Engineering an antibody Fv against an S1 RNA-binding domain-containing protein

The target was an S1 RNA-binding domain-containing protein from Bacillales, possibly a single domain of it, with this sequence: MNDIKEGDKVTGEVQQVEDKQVVVHINGGKFNGIIPISQLSTHHIESPSEVVKVGDEVEAYVTKIEFDEENDSGAYILSK

The binder was an antibody Fv, which began as: VH: EVQLVQSGAEVKKPGASVKVSCKASGYTFTFFFIYWVRQAPGQGLEWIGEIDAGNGRTNFNEKFKSRATLTVDTSTSTAYLELSSLRSEDTAVYYCARDVLRLYWGQGTLVTVSS VL: DIQMTQSPSSLSASVGDRVTITCKASQNIRNYLAWFQQKPGKAPKGLIRSATTLLSGVPSRFSGSGSGTDFTLTISSLQPEDFATYYCQQYNSSPWTFGQGTKVEIK

Predicted complex (target, then binder):
């Protein structure tokens, strides 16, 4: 049973590297994590692929949990 | 609970400008790009441009670059599209959305350009 | 600009039918393709990204396939709520371009 909350530090593995975000499988998480491109690095990058690749282990903080109650789905919005 | 709420319909004459607002709530506004598209009546979707809400950087479809301005106001979590030198072919519903691939879109703003 | 061409432009089908919609890119876009659904009078809604990845909250009857230049959206068992127009969009190269749309009508 996961109890991940906003503000928690979580770990996971990069599943997909997209144009404006990275999708992460979160250890112990009910949902996938999403790291927006703005939250991957303190300096400007044009693509998330400049700093991560599929399979990388990541550590990030949960800034928001977005939940779609109608479809029982959601995402952890993350910041590195 | 993520919402993007756009300003109301506009009627403009050729040569005028229009400014459409898109107020975001339910998420950290500065983390994401705001994506702008339009849809002429009975037609498909056309990408206008995008803006990084955190730093104001923009990318435009070259077709619109000379007439379109994208801005954000982080204090009100609001994005703006301004389109100048309007022509009749600019009549369309204008949409904002959070990032290119996400589910969250504004309800649309009809802009009608007519003599 | 990369041209996206959808087929068919429209189709009629019955509830329960398997529906396929194709999208062809004028040049290689790898897997940088999204599918959207738009119901009359509503904003578009994302269905699929990266050609095959179902977005959160999208029913499992929707699936995507393909890479390179040829892509397919499949609805395995059409439901009444699937009456809509479907668009593909490439995001491999700016400007991000959409297909012309496919209108799905329920008999």
């Amino acid at each position: 049973m996961n109890d991940i909350k906003e503000g928690d530090k979580v770990t996971g593995e990069v599943q997909q590297v997209e144009d404006k975000q990275v999708v992460v499988h979160i250890n112990g998480g009910k949902f996938n994590g999403i790291i927006p491109i703005s939250q991957l690095s303190t300096h400007h990058i044009e693509s998330p692929s400049e700093v991560v690749k599929v399979g990388d282990e990541v550590e990030a903080y949960v800034t928001k949990i977005e939940f779609d109650e109608e479809n029982d789905s959601g995402a952890y919005i993350l910041s590195k | 609970e993520v919402q993007l709420v756009q300003s109301g319909a506009e009627v403009k004459k050729p040569g005028a400008s229009v400014k459409v607002s898109c107020k975001a709530s339910g998420y950290t506004f500065t983390f994401f790009f705001i994506y702008w598209v339009r849809q002429a009546p009975g037609q498909g979707l056309e990408w206008i441009g995008e803006i990084d809400a955190g730093n104001g950087r923009t990318n435009f479809n070259e077709k619109f670059k000379s007439r379109a301005t994208l801005t954000v106001d982080t204090s009100t979590s609001t994005a703006y599209l301004e389109l100048s030198s309007l022509r009749s072919e600019d009549t369309a519903v204008y949409y904002c959305a959070r990032d290119v691939l996400r589910l969250y879109w504004g309800q649309g703003t009809l802009v009608t350009v007519s003599s | 600009d990369i041209q996206m061409t959808q087929s068919p432009s429209s189709l009629s089908a019955s509830v329960g039918d398997r529906v396929t919609i194709t999208c062809k890119a004028s040049q290689n876009i790898r897997n940088y393709l999204a599918w959207f659904q738009q119901k009359p009078g509503k904003a578009p809604k994302g269905l699929i990204r990266s050609a095959t990845t179902l977005l959160s909250g999208v029913p499992s009857r929707f699936s995507g396939s393909g890479s390179g230049t040829d892509f397919t959206l499949t609805i395995s068992s059409l439901q009444p709520e699937d009456f809509a127009t479907y668009y593909c969009q490439q995001y491999n190269s700016s400007p991000w371009t959409f297909g012309q749309g496919t209108k799905v009508e329920i008999k």

The site spanned several strands and their neighboring loops. It combined nonpolar residues such as Ile34, Pro36 and Ile77 with charged ones, including Glu18, Lys20, Glu66 and Asp68. Antibody residues are labeled VH or VL here, and unlabeled residues belong to the target. Numbering runs sequentially along each chain and follows no antibody scheme.

All structures and effects on binding were computed, and none was tested by experiment. Each mutant was built from, and compared with, the best design so far, called the incumbent.

1. Relative to the starting design, VH Y27T with VH D99E made the predicted interaction stronger. In CDR-H1, VH Tyr27 had only grazed Glu66, whereas the smaller threonine hydrogen-bonded to it. In CDR-H3, VH Asp99 had made no lasting contact, and the longer glutamate came close to Glu18, normally a repulsive pairing. The antibody also shifted, bringing VL Tyr32 against Gln16 and Val17, and VL Tyr91 against Glu18. These gains may have outweighed the repulsion, but neither mutation could be credited alone. Both were carried forward.

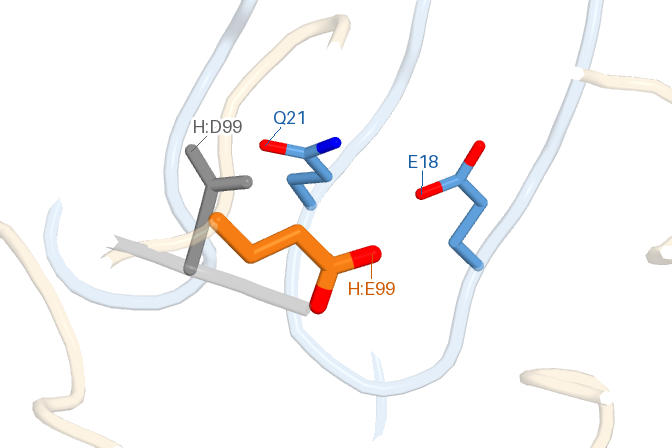
VH D99E near target Glu18 and Gln21 (blue), with the old side chain gray, the new one orange and the old binder laid onto the new pose. In every panel, a dashed line is a polar contact in that particular model; the discussion ignores those that don't recur across predictions.

2. For VH T27A with VH F33L, the predicted binding verdict was strongly unfavorable. Alanine lacked the hydroxyl with which VH Thr27 could bond to Glu66, and leucine replaced the ring of VH Phe33, which had rested on Lys20. The mutant could not be placed reliably on the target, so its contacts were unknown, as was each CDR-H1 mutation's share of the loss. Both were discarded.

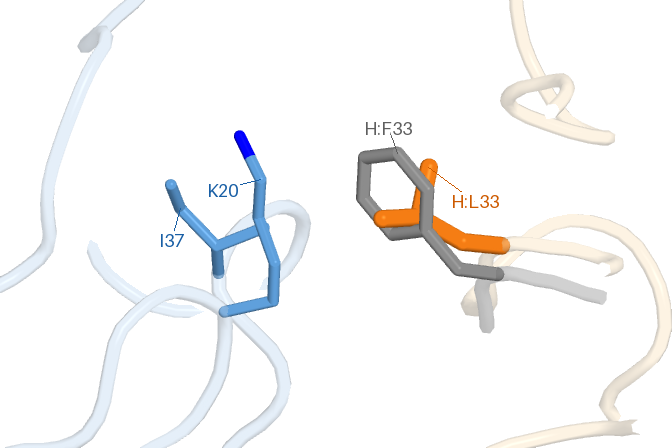
VH F33L, shown with target Lys20 and Ile37.

3. When VH R98Y was modeled, the complex was destabilized. VH Arg98, at the base of CDR-H3, had formed a salt bridge with Glu66. Tyrosine still reached that carboxylate, but through a hydrogen bond. A neutral donor was apparently a poor substitute for a positive charge, and arginine stayed.

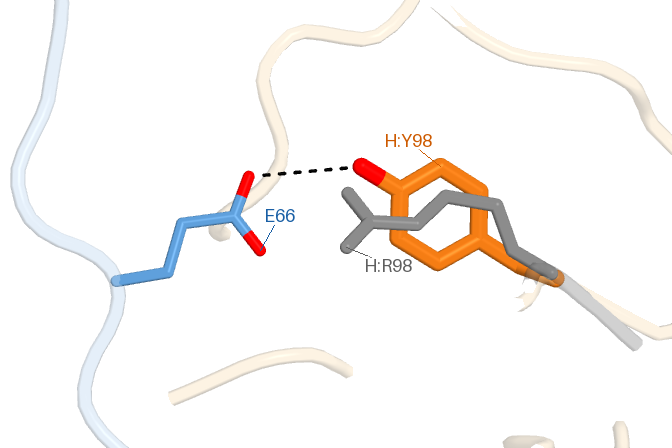
VH R98Y, shown with target Glu66.

4. Introducing VH F31L gave looser predicted binding. VH Phe31 in CDR-H1 had lain against Pro36, Gln39 and Thr63 while its backbone hydrogen-bonded to Ser38. Leucine kept only the Gln39 contact, and VH Glu1 now sat near the similarly charged Asp68. The branched side chain probably covered this surface less well than a flat ring, and the incumbent stood.

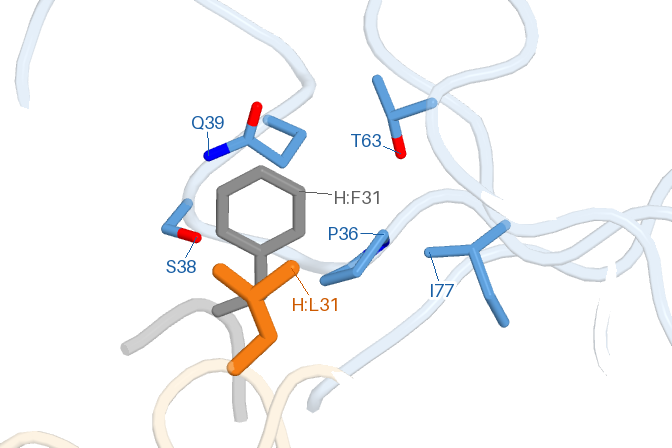
VH F31L, shown with target Pro36, Ser38, Gln39, Thr63 and Ile77.

5. Compared with the incumbent, VH T28I strengthened the computed interaction. VH Thr28 in CDR-H1 had had no consistent partner, but isoleucine settled against Thr63 and Lys64. Although both are polar, the methyl group of threonine and the hydrocarbon stem of lysine offer nonpolar surface, which likely suited it. The framework residue VL Arg49 also gained a hydrogen bond to Gln16. This mutant became the incumbent.

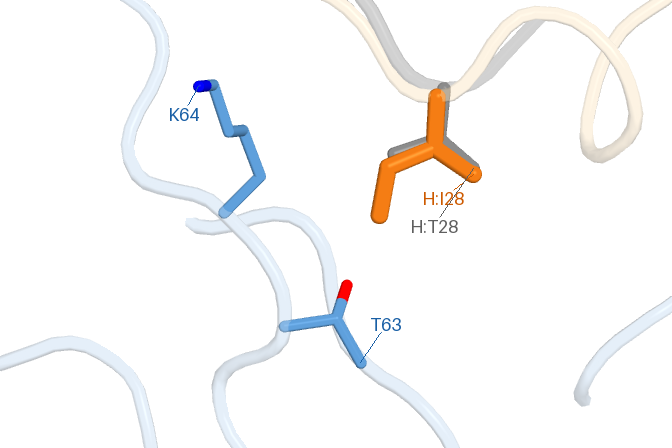
VH T28I, shown with target Thr63 and Lys64.

6. The predicted verdict on VH E99Q was neutral. VH Glu99 had leaned on Gln21 while lying near the negative charge of Glu18. Glutamine, of similar length but uncharged, hydrogen-bonded to Glu18 instead. Trading a repulsion for a bond might have been expected to help, but the lost packing on Gln21 may have offset it. Glutamate was retained.

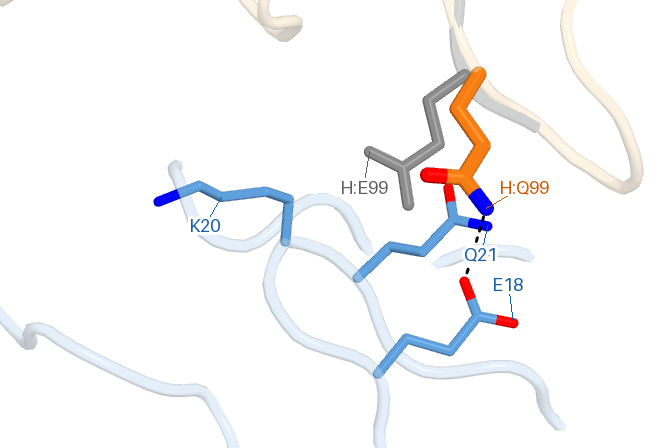
VH E99Q, shown with target Glu18, Lys20 and Gln21.

7. Modeling VH R98T left the complex greatly destabilized. The salt bridge to Glu66 disappeared, the short threonine found no stable partner, and VH Leu101 lost its contact with Val23. Together with the earlier tyrosine mutant, this suggested that VH position 98 needed both reach and positive charge. The mutation was dropped.

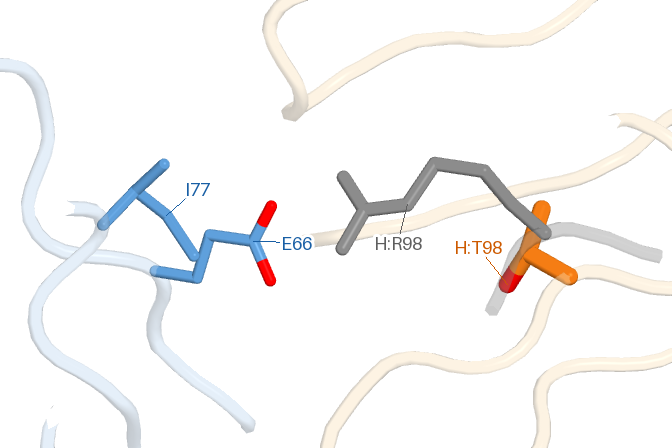
VH R98T, shown with target Glu66 and Ile77.

8. With VH F33Q introduced, binding was predicted to loosen. Glutamine lay against Lys20 as phenylalanine had, while VL Arg49 lost its bond to Gln16. The contacts at the mutated position did not explain the result, although an aromatic face may cover a lysine stem better than a flexible amide does. Phenylalanine stayed.

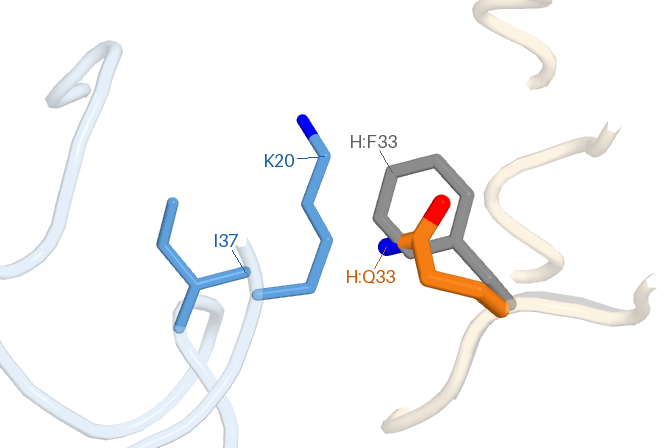
VH F33Q, shown with target Lys20 and Ile37.

9. Relative to the incumbent, VH I28L with VH F31H made the modeled interaction weaker. VH Leu28 preserved the contacts with Thr63 and Lys64. VH His31 kept Pro36, Gln39 and the backbone bond to Ser38, but gave up Thr63 and Ile77, both touched by phenylalanine in this incumbent. The bond from VL Arg49 to Gln16 was also lost. The smaller, more polar ring was the likelier cause, though neither mutation was tried alone. Neither was kept.

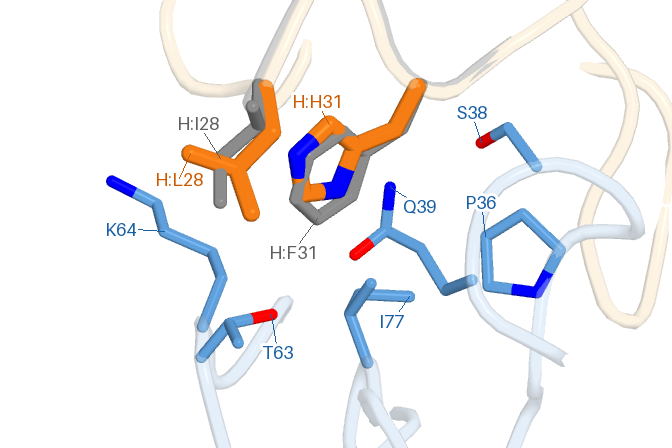
VH F31H and VH I28L, shown with target Pro36, Ser38, Gln39, Thr63, Lys64 and Ile77.

10. For VH F31W, the computed verdict was unfavorable. Tryptophan matched the contacts of phenylalanine with Pro36, Gln39, Thr63 and Ile77, yet the backbone bond to Ser38 was absent, as was the bond from VL Arg49 to Gln16. The bulkier ring may have displaced the loop backbone, so aromatic character alone seemed insufficient. The incumbent remained.

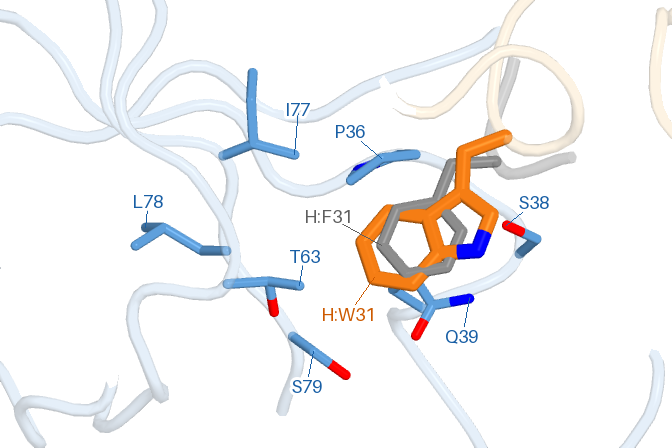
VH F31W, shown with target residues including Pro36, Ser38, Gln39, Thr63 and Ile77.

11. When VH F31V was modeled, the complex became less stable. Valine touched Pro36 and Gln39 but no longer Thr63 or Ile77. The backbone bond to Ser38 and the bond from VL Arg49 to Gln16 were again missing. Of the residues tried here, only phenylalanine combined broad packing with the Ser38 bond, which plausibly explained its advantage, and it was retained.

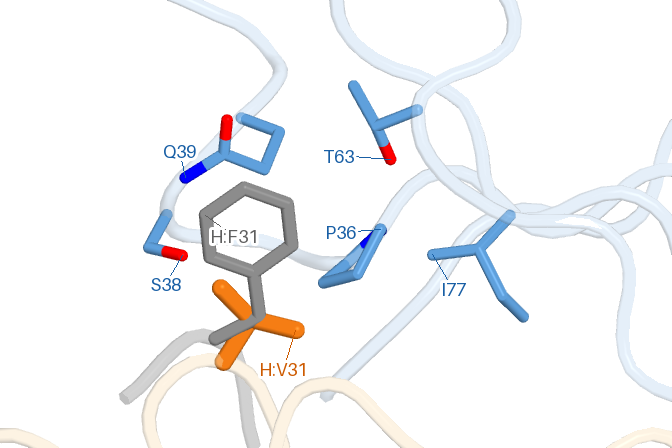
VH F31V, shown with target Pro36, Ser38, Gln39, Thr63 and Ile77.

12. Introducing VL Y32L led to tighter predicted binding. VL Tyr32 in CDR-L1 had contacted Gln16, Val17 and Glu18 and hydrogen-bonded to the Val17 backbone. Leucine kept only the packing against Gln16 and Glu18, so the contacts did not account for the gain. The bond from VL Arg49 to Gln16 vanished here too, a warning against blaming it for the earlier losses. This mutant became the incumbent.

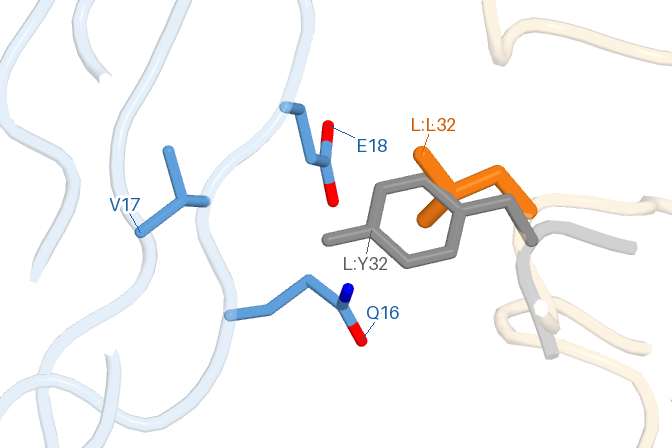
VL Y32L, shown with target Gln16, Val17 and Glu18.

13. Against the new incumbent, VH R102W weakened the predicted interaction. VH Arg102 in CDR-H3 had formed a salt bridge with Asp68, whereas tryptophan rested on Gly74. VH Glu99 now touched Lys20 and was no longer close to Glu18, while VL Ser94 lost a hydrogen bond to Asp19. The added packing and eased repulsion apparently did not repay the lost polar interactions, and arginine was kept.

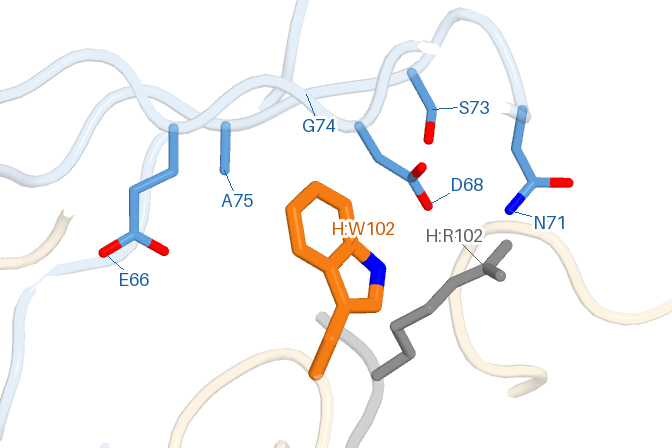
VH R102W, shown with target Glu66, Asp68, Asn71, Ser73, Gly74 and Ala75.

14. The modeled verdict on VH E99S was unfavorable. Serine removed the negative charge beside Glu18 but scarcely reached Gln21, against which glutamate had packed. Since glutamine had been tolerated, length seemed to matter more than charge at this position. Glutamate stayed.

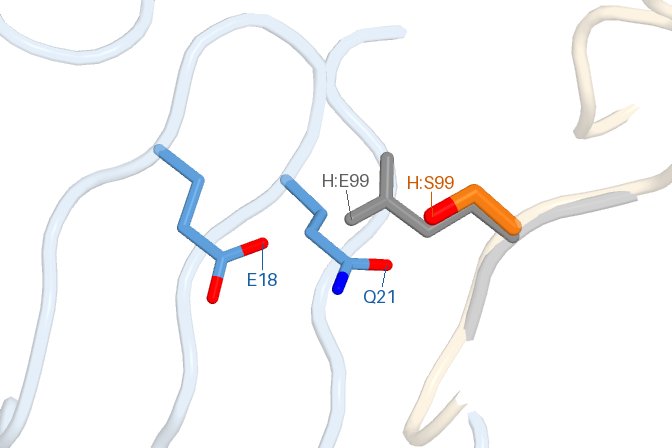
VH E99S, shown with target Glu18 and Gln21.

15. When VL L32H and VL S93N were modeled together, the complex was greatly destabilized. VL His32 gave up the packing of leucine against Gln16 and Glu18 and merely brushed Val17. In CDR-L3, VL Ser93 had made glancing contact with Asp19, and asparagine made none that persisted. Hydrogen bonds from the adjacent VL Asn31 to Gln16 and VL Ser94 to Asp19 were also lost. Both loops seemed to have loosened their hold, but the blame could not be divided, and both mutations were discarded.

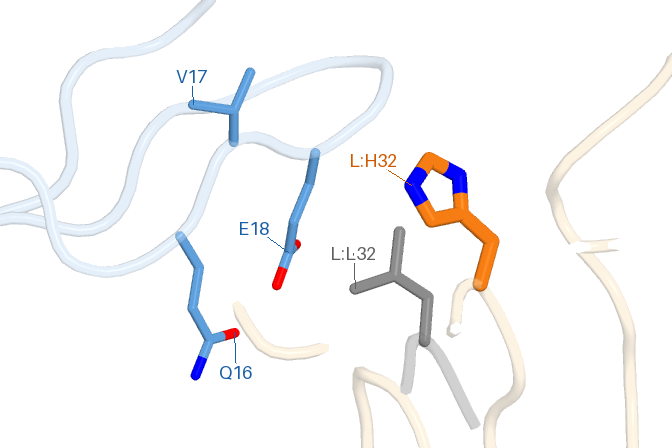
VL L32H, shown with target Gln16, Val17 and Glu18.

The best design overall was mutant 12, carrying VH Y27T, VH T28I, VH D99E and VL Y32L. It was predicted to bind far better than the starting design, and its interface was modeled with confidence. Its sequence was: VH: EVQLVQSGAEVKKPGASVKVSCKASGTIFTFFFIYWVRQAPGQGLEWIGEIDAGNGRTNFNEKFKSRATLTVDTSTSTAYLELSSLRSEDTAVYYCAREVLRLYWGQGTLVTVSS VL: DIQMTQSPSSLSASVGDRVTITCKASQNIRNLLAWFQQKPGKAPKGLIRSATTLLSGVPSRFSGSGSGTDFTLTISSLQPEDFATYYCQQYNSSPWTFGQGTKVEIK

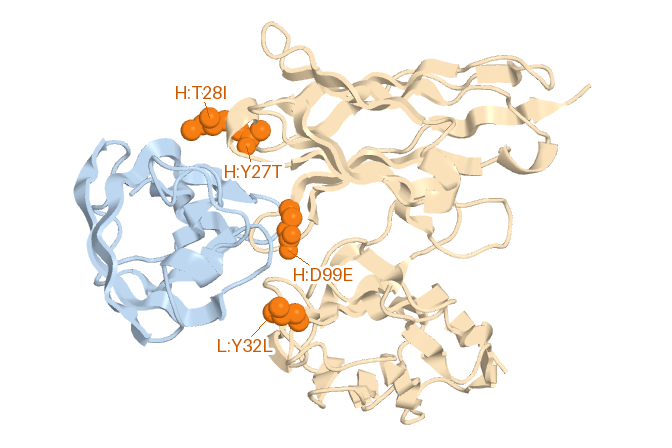
The final complex, with the target pale blue, the binder pale orange and side chains that differ from the start as orange spheres.

The predictions favored a binder that met the target's acidic residues with positive charge, above all VH Arg98 at Glu66 and also VH Arg102 at Asp68. In CDR-H1 they favored VH Phe31 across Pro36, Gln39, Thr63 and Ile77, the nonpolar VH Ile28 against Thr63 and Lys64, and the aromatic VH Phe33 against Lys20. VH Thr27 supplied a hydrogen bond to Glu66, though its contribution was never isolated. Near Glu18, the models preferred a long side chain, glutamate or glutamine, at VH position 99 and leucine at VL position 32. Salt bridges from VH Glu50 to Lys20 and VL Arg49 to Glu18 were present at both start and finish but were never probed. The predictions argued against replacing either CDR-H3 arginine with a neutral residue, shrinking or enlarging VH Phe31, making VH position 33 polar, or shortening VH position 99 to serine.